# Fitting a nanobody around an exposed phenylalanine

A phenylalanine projected from a strand of the target, a YopX protein domain-containing protein from the Parcubacteria group, and a nanobody was modelled around its ring.

Target sequence: MSSMIYEDQEKNRTFILVWDGINFTGKPIDLLVEANGQRNLVGKINSKEELEQGREFDYQGQKIFVQHKKVFLFIKELFLSVDGTKISGRSL

Starting nanobody: QVQLVESGGGSVQAGGSLRLSCAASGSLSDSTAVGWYRQAPGKQRELVAAIVGGSITDYADFVKGRFTISRDNAKNTVYLQMNSLKPEDTAVYYCKAVIYDRRTGIIKDDYWGQGTQVTVSS

All structures and binding effects described here were computed, and only experiments could confirm them. Numbering is sequential along each chain and follows no antibody scheme.

That phenylalanine, F72, began a hydrophobic stretch of the target that continued through L73, F74 and I75. The binder surrounded its ring with A33, Y37, L47, A50 and V98, while the binder's CDR3 loop hydrogen-bonded to the backbone of target K76. Each candidate was made by mutating the running best, initially the starting nanobody, and was compared with it.

## 1. A33R

Binder A33, in CDR1, rested against target F72 and I75. The predicted outcome of A33R was a loss of affinity, and it was dropped. No reliable binding pose emerged, probably because a long, charged arginine suited this hydrophobic spot poorly.

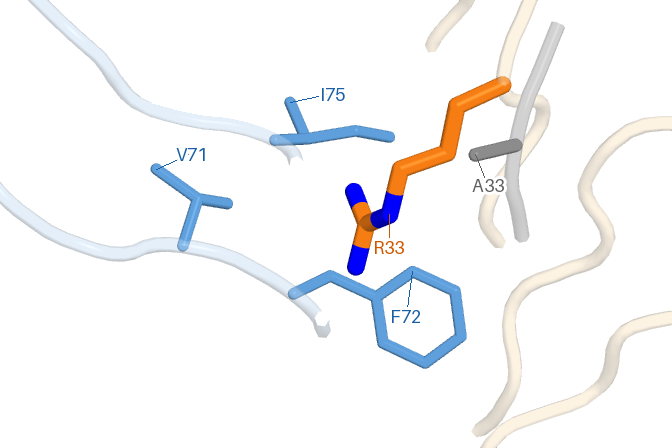
A33R beside target V71, F72 and I75, with the old side chain gray, the new one orange and target residues blue. Throughout, dashed lines are the polar contacts of just the one model drawn; the text follows the consensus of the predictions, so the two can differ.

## 2. I107A

Binder I107, in CDR3, touched target V71, I75 and K76 and hydrogen-bonded to the K76 backbone. With I107A, modelled target engagement improved, and this candidate became the running best. Alanine kept the backbone bond and lay against target E77. A smaller side chain may have let the two backbones pair more comfortably.

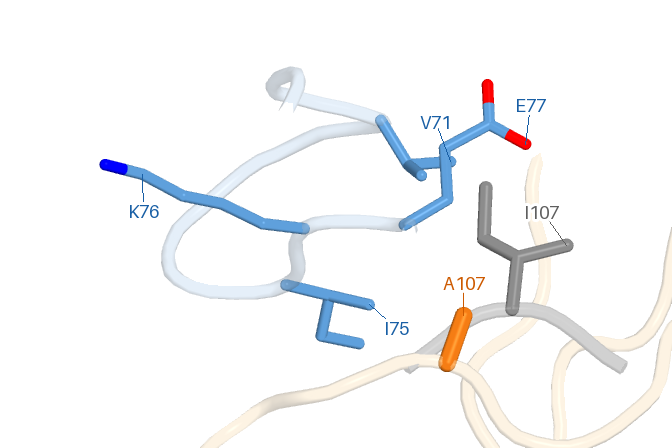
I107A with target V71, I75, K76 and E77.

## 3. Y100W+I106V

In the binder's CDR3, Y100 lay against target F74 and I75, and I106 against target L78. Checked in silico, Y100W+I106V looked like a downgrade and was set aside. The complex could not be placed with confidence. Tryptophan may have been too broad, or valine too short, but the two effects were not separated.

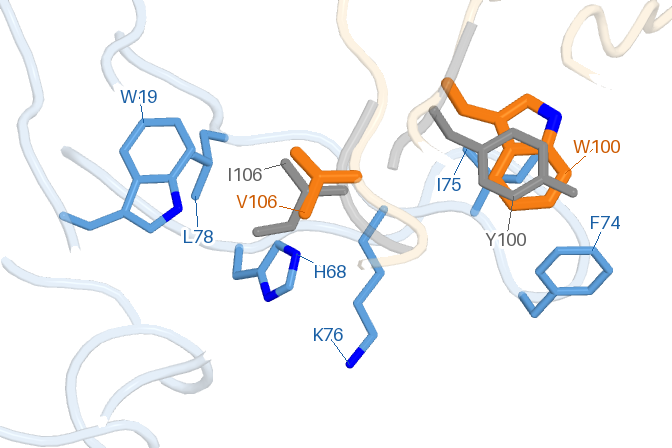
Y100W+I106V with target residues including F74, I75 and L78.

## 4. V52Y+D58G

In the binder's CDR2, V52 contacted target L73 and F74, and D58 also met L73. Swapping in V52Y+D58G was predicted to leave a far weaker binder, so neither was kept. With no dependable pose to inspect, crowding by tyrosine and loosening by glycine remained conjectures.

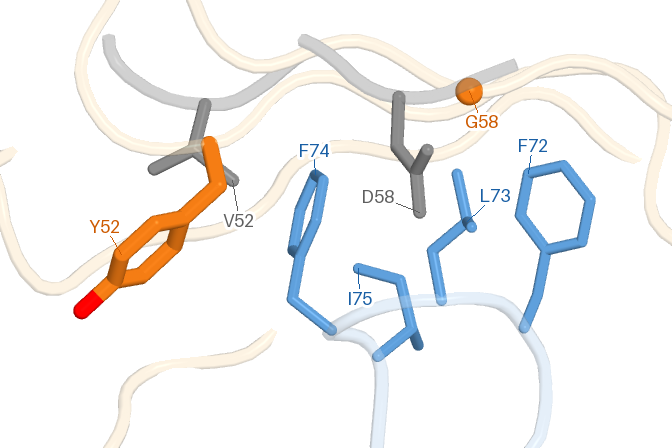
V52Y+D58G beside target F72, L73, F74 and I75.

## 5. A33V+Y100W

Binder A33 now touched target F72, while binder Y100 covered target F74 and I75. For A33V+Y100W, the prediction was a large loss of affinity, and the pair was discarded. No convincing complex formed. Both mutations added bulk against the hydrophobic stretch, where there may have been little spare room.

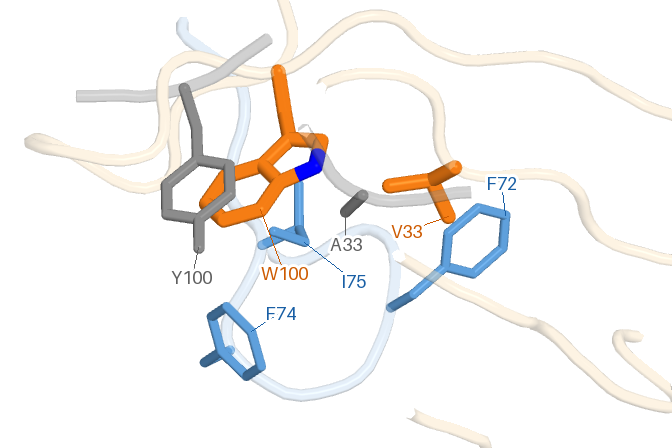
A33V+Y100W with target F72, F74 and I75.

## 6. R103K

Binder R103, in CDR3, had no persistent contact with the target. Computed engagement with R103K was comparable to that of the running best, which stayed unchanged. Lysine only grazed target I22, consistent with a peripheral position where one positive side chain could replace another.

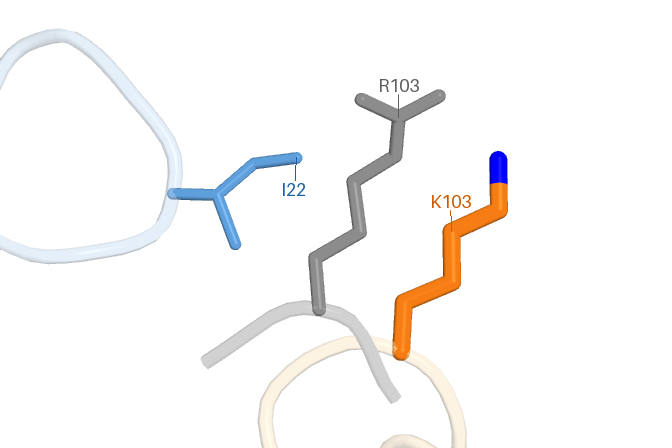
R103K near target I22.

## 7. V52T+Y100N

Binder V52 met target L73 and F74, and binder Y100 met target F74 and I75. In silico, V52T+Y100N looked like a severe downgrade and was not retained. Its pose was uncertain. Both replacements were more polar, and plausibly made poorer partners for this hydrophobic surface.

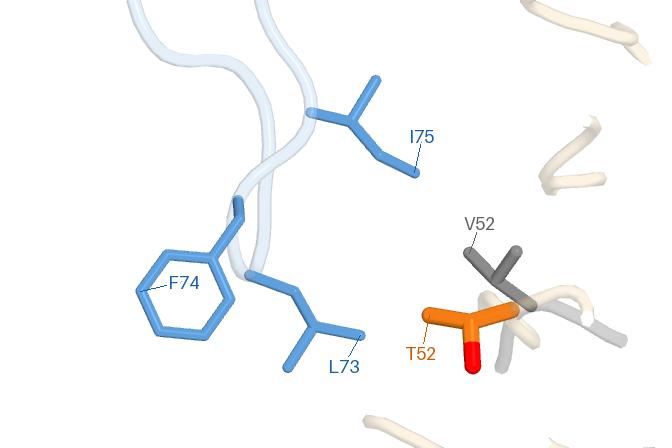
V52T beside target L73, F74 and I75.

## 8. V98M+R103S

In the binder's CDR3, V98 bordered target F72, whereas R103 had no regular partner. Introducing V98M+R103S was expected to weaken binding greatly, and the running best stood. No trustworthy pose was found. A longer methionine crowding the target ring seemed the likelier cause, although serine could not be cleared.

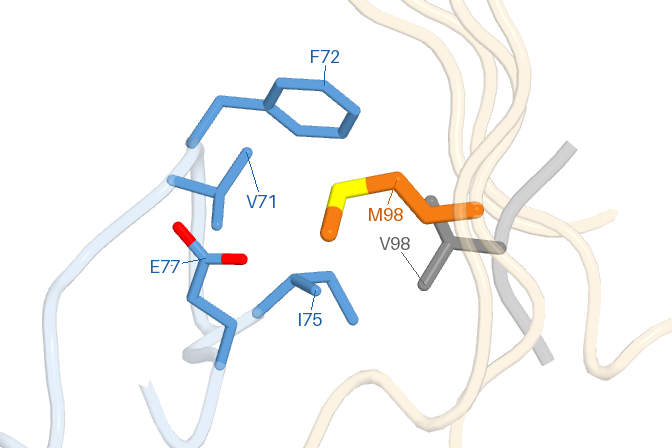
V98M with target V71, F72, I75 and E77.

## 9. S29T+V52A

Binder S29, in CDR1, made no lasting contact, while binder V52 leaned on target L73 and F74. The predicted outcome of S29T+V52A was a gain of affinity, and both mutations were carried forward.

Binder T29 remained unengaged and A52 kept only target F74. Binder I56 gained contact with that ring, while binder D58 slipped away from target L73. The smaller alanine may have let CDR2 settle around F74, though it was never tested alone.

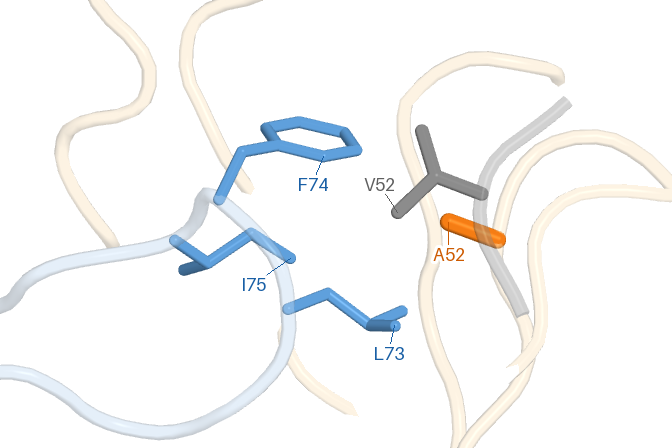
V52A beside target L73, F74 and I75.

## 10. A107Y

Binder A107 bonded to the backbone of target K76 and touched target E77. A107Y sharply reduced modelled engagement, so alanine stayed. The binding geometry was unresolved. Since alanine had outperformed both isoleucine and tyrosine, space beside the paired backbones was probably limited.

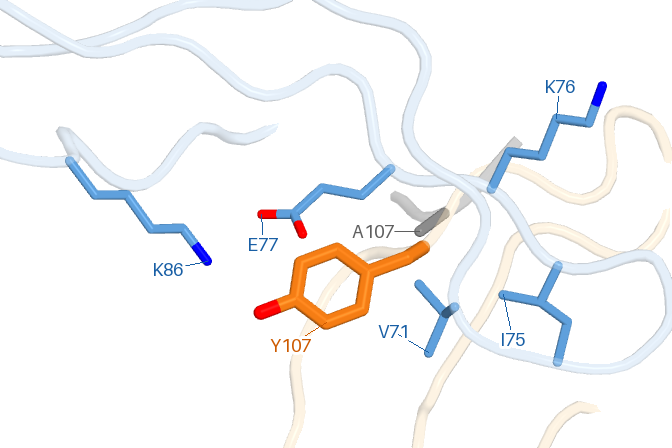
A107Y with target V71, I75, K76, E77 and K86.

## 11. I106L

Binder I106 rested on target L78. Checked computationally, I106L looked like an upgrade and joined the running best. Leucine reached target W19 and E77 as well as L78. It has the same volume as isoleucine but branches farther from the backbone, which apparently suited this patch. Elsewhere, binder K96 approached the like-charged target K86, and binder R103 lost a contact it had picked up with target I22.

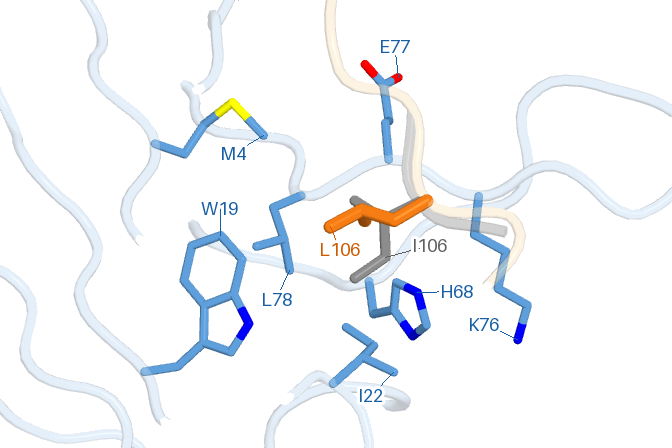
I106L among target residues including W19, E77 and L78.

## 12. R102P+G105N

In the binder's CDR3, R102 had no stable contact, and G105 hydrogen-bonded to the backbone of target K76. Swapping in R102P+G105N was predicted to leave an about equally good binder, and the pair was not adopted. Proline stayed unengaged, while asparagine preserved the bond and touched target F74. The added contact brought no evident net benefit.

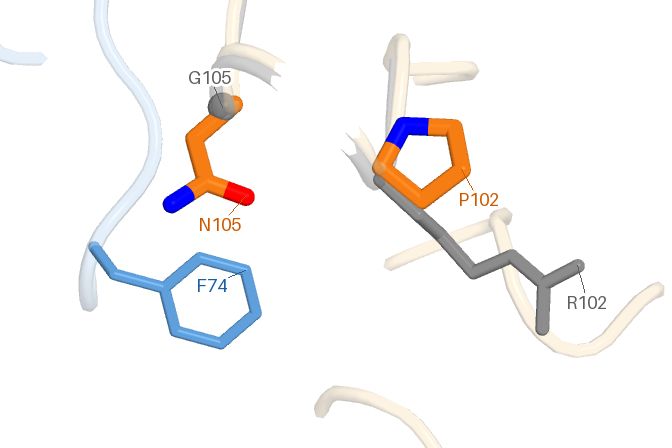
R102P+G105N with target F74.

## 13. G35L

Binder G35, in CDR1, only brushed target F72. The computed outcome of G35L was a large loss of affinity, and glycine was retained. Leucine merely skimmed target V71 and F72, while binder A33, Y37 and L47 all lost their hold on the ring. Binder D58 now met target F72, and binder D109 hydrogen-bonded to target S91, without making up the difference. Glycine's lack of a side chain had probably provided the space the ring occupied.

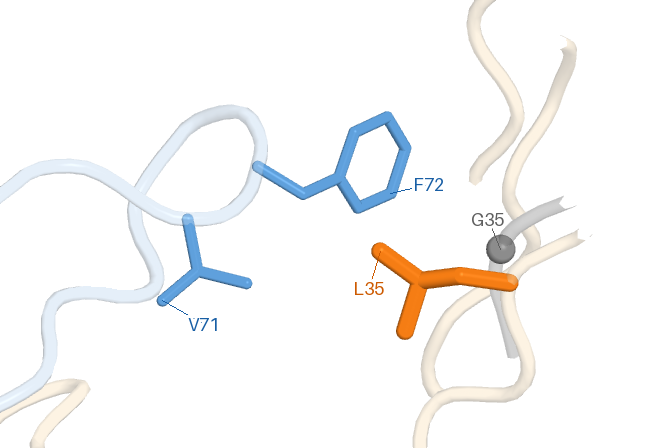
G35L beside target V71 and F72.

## 14. A52W+G105F

Binder A52 touched target F74, and binder G105 paired with the backbone of target K76. With A52W+G105F, predicted engagement fell far below that of the running best, and both were dropped. The model offered no firm pose. Either new aromatic side chain could have obstructed the approach to target F74.

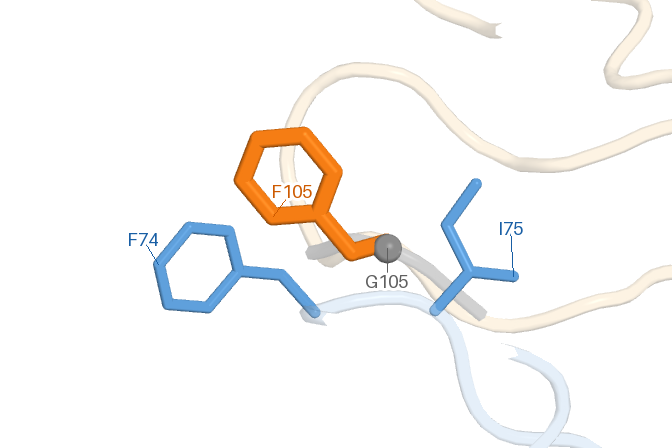
G105F near target F74 and I75.

## 15. L106V+K108G

Binder L106 contacted target W19, E77 and L78, while K108, also in CDR3, lay against target S91 and bonded to its backbone. In silico, L106V+K108G looked like a major downgrade and was discarded. Valine reached only target L78, and glycine lost target S91, barely meeting target G89. Shorter reach and a more flexible backbone may both have contributed.

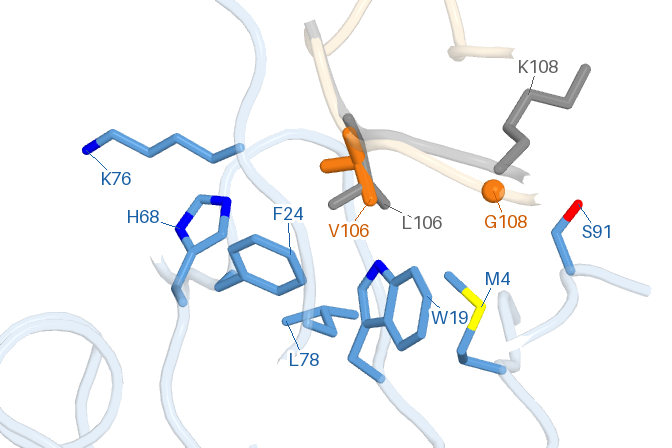
L106V+K108G with target residues including W19, L78 and S91.

## 16. L106F

Binder L106 still spanned target W19, E77 and L78. Substituting L106F was expected to give a much weaker binder, so leucine remained. Phenylalanine met target F24 and H68 instead, and binder K108 lost its packing against target S91. The rigid ring apparently could not occupy leucine's place and disturbed the neighbouring loop.

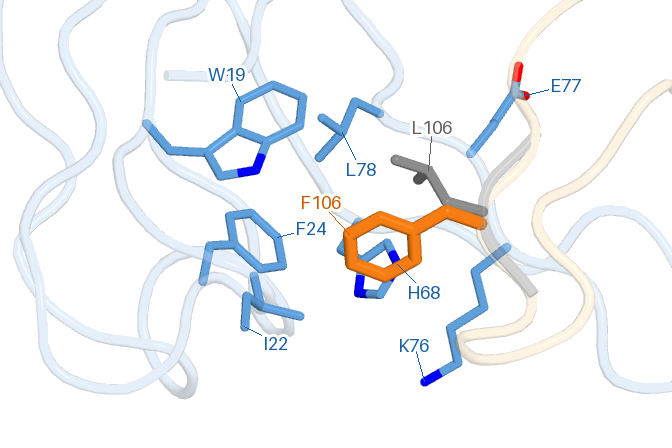
L106F among target residues including W19, F24, H68 and L78.

## 17. G35Y

Binder G35 lay just within reach of target F72. The prediction for G35Y was a large loss of affinity, and it was not kept. No credible pose resulted. Like leucine, tyrosine probably filled the space needed by the target's ring.

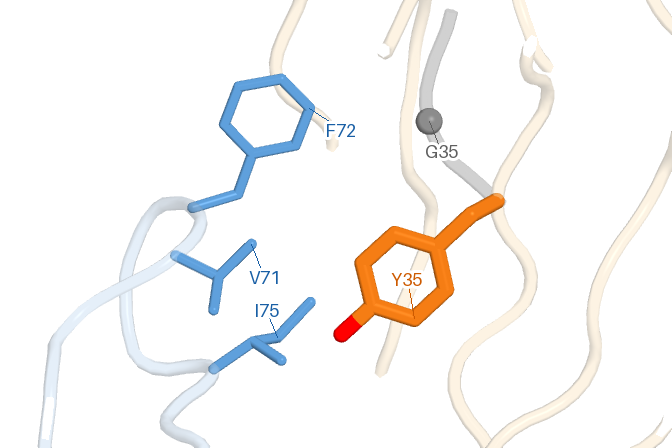
G35Y beside target V71, F72 and I75.

## 18. D58E+K108L

Binder D58 scarcely reached target L73, while binder K108 touched target S91 and bonded to its backbone. D58E+K108L improved modelled engagement, and this candidate became the running best.

Glutamate formed a salt bridge with target K70, lay against target L73 and hydrogen-bonded to the L73 backbone. Leucine preserved the contacts with target S91. Glutamate's extra methylene plausibly supplied the reach that aspartate lacked, although neither mutation was tested separately.

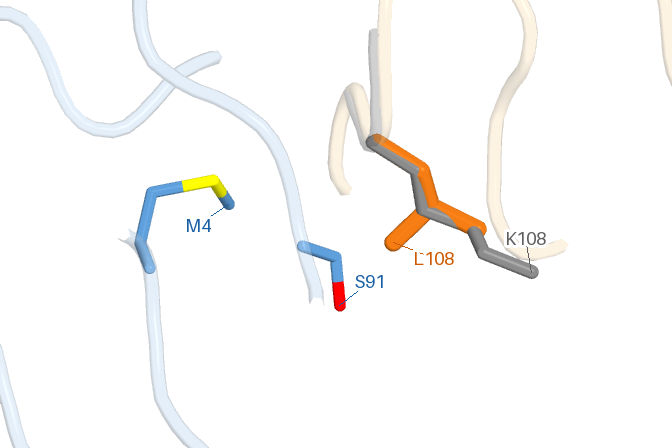
K108L with target M4 and S91.

## What the target asked of a binder

The best design overall carried S29T+V52A+D58E+I106L+I107A+K108L and was predicted to bind far better than the starting nanobody.

Final sequence: QVQLVESGGGSVQAGGSLRLSCAASGSLTDSTAVGWYRQAPGKQRELVAAIAGGSITEYADFVKGRFTISRDNAKNTVYLQMNSLKPEDTAVYYCKAVIYDRRTGLALDDYWGQGTQVTVSS

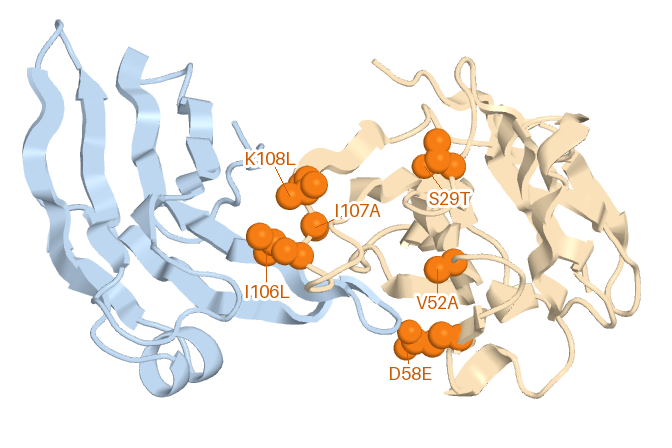
The final complex, with the target pale blue, the binder pale orange and side chains that differ from the start as orange spheres.

The predictions favored an open hydrophobic pocket for target F72, lined by binder A33, Y37, L47, A50 and V98, with G35 leaving room for the ring. Beside it, they favored a small A52, together with I56 and the aromatic Y100, against target F74. At the rim, binder E58 offered an acid long enough to reach target K70. The evidence for binder positions 52, 58, 98 and 100 came only from paired mutations.

Along the binder's CDR3, the favored arrangement bonded the backbones of G105 and A107 to target K76, and that of L108 to target S91. Alanine did best at binder position 107, and leucine at 106, where it reached target W19 and L78. Like charges remained close, binder K96 to target K86 and binder D110 to target E77, and removing them went untested.

The predictions argued against arginine at binder position 33, bulk at 35 or 107, and phenylalanine at 106. Less directly, they disfavored larger or more polar replacements at 52 and 100, methionine at 98, valine at 106 and glycine at 108. Overall, they favored small side chains where the target protruded and well-fitted reach around the edges.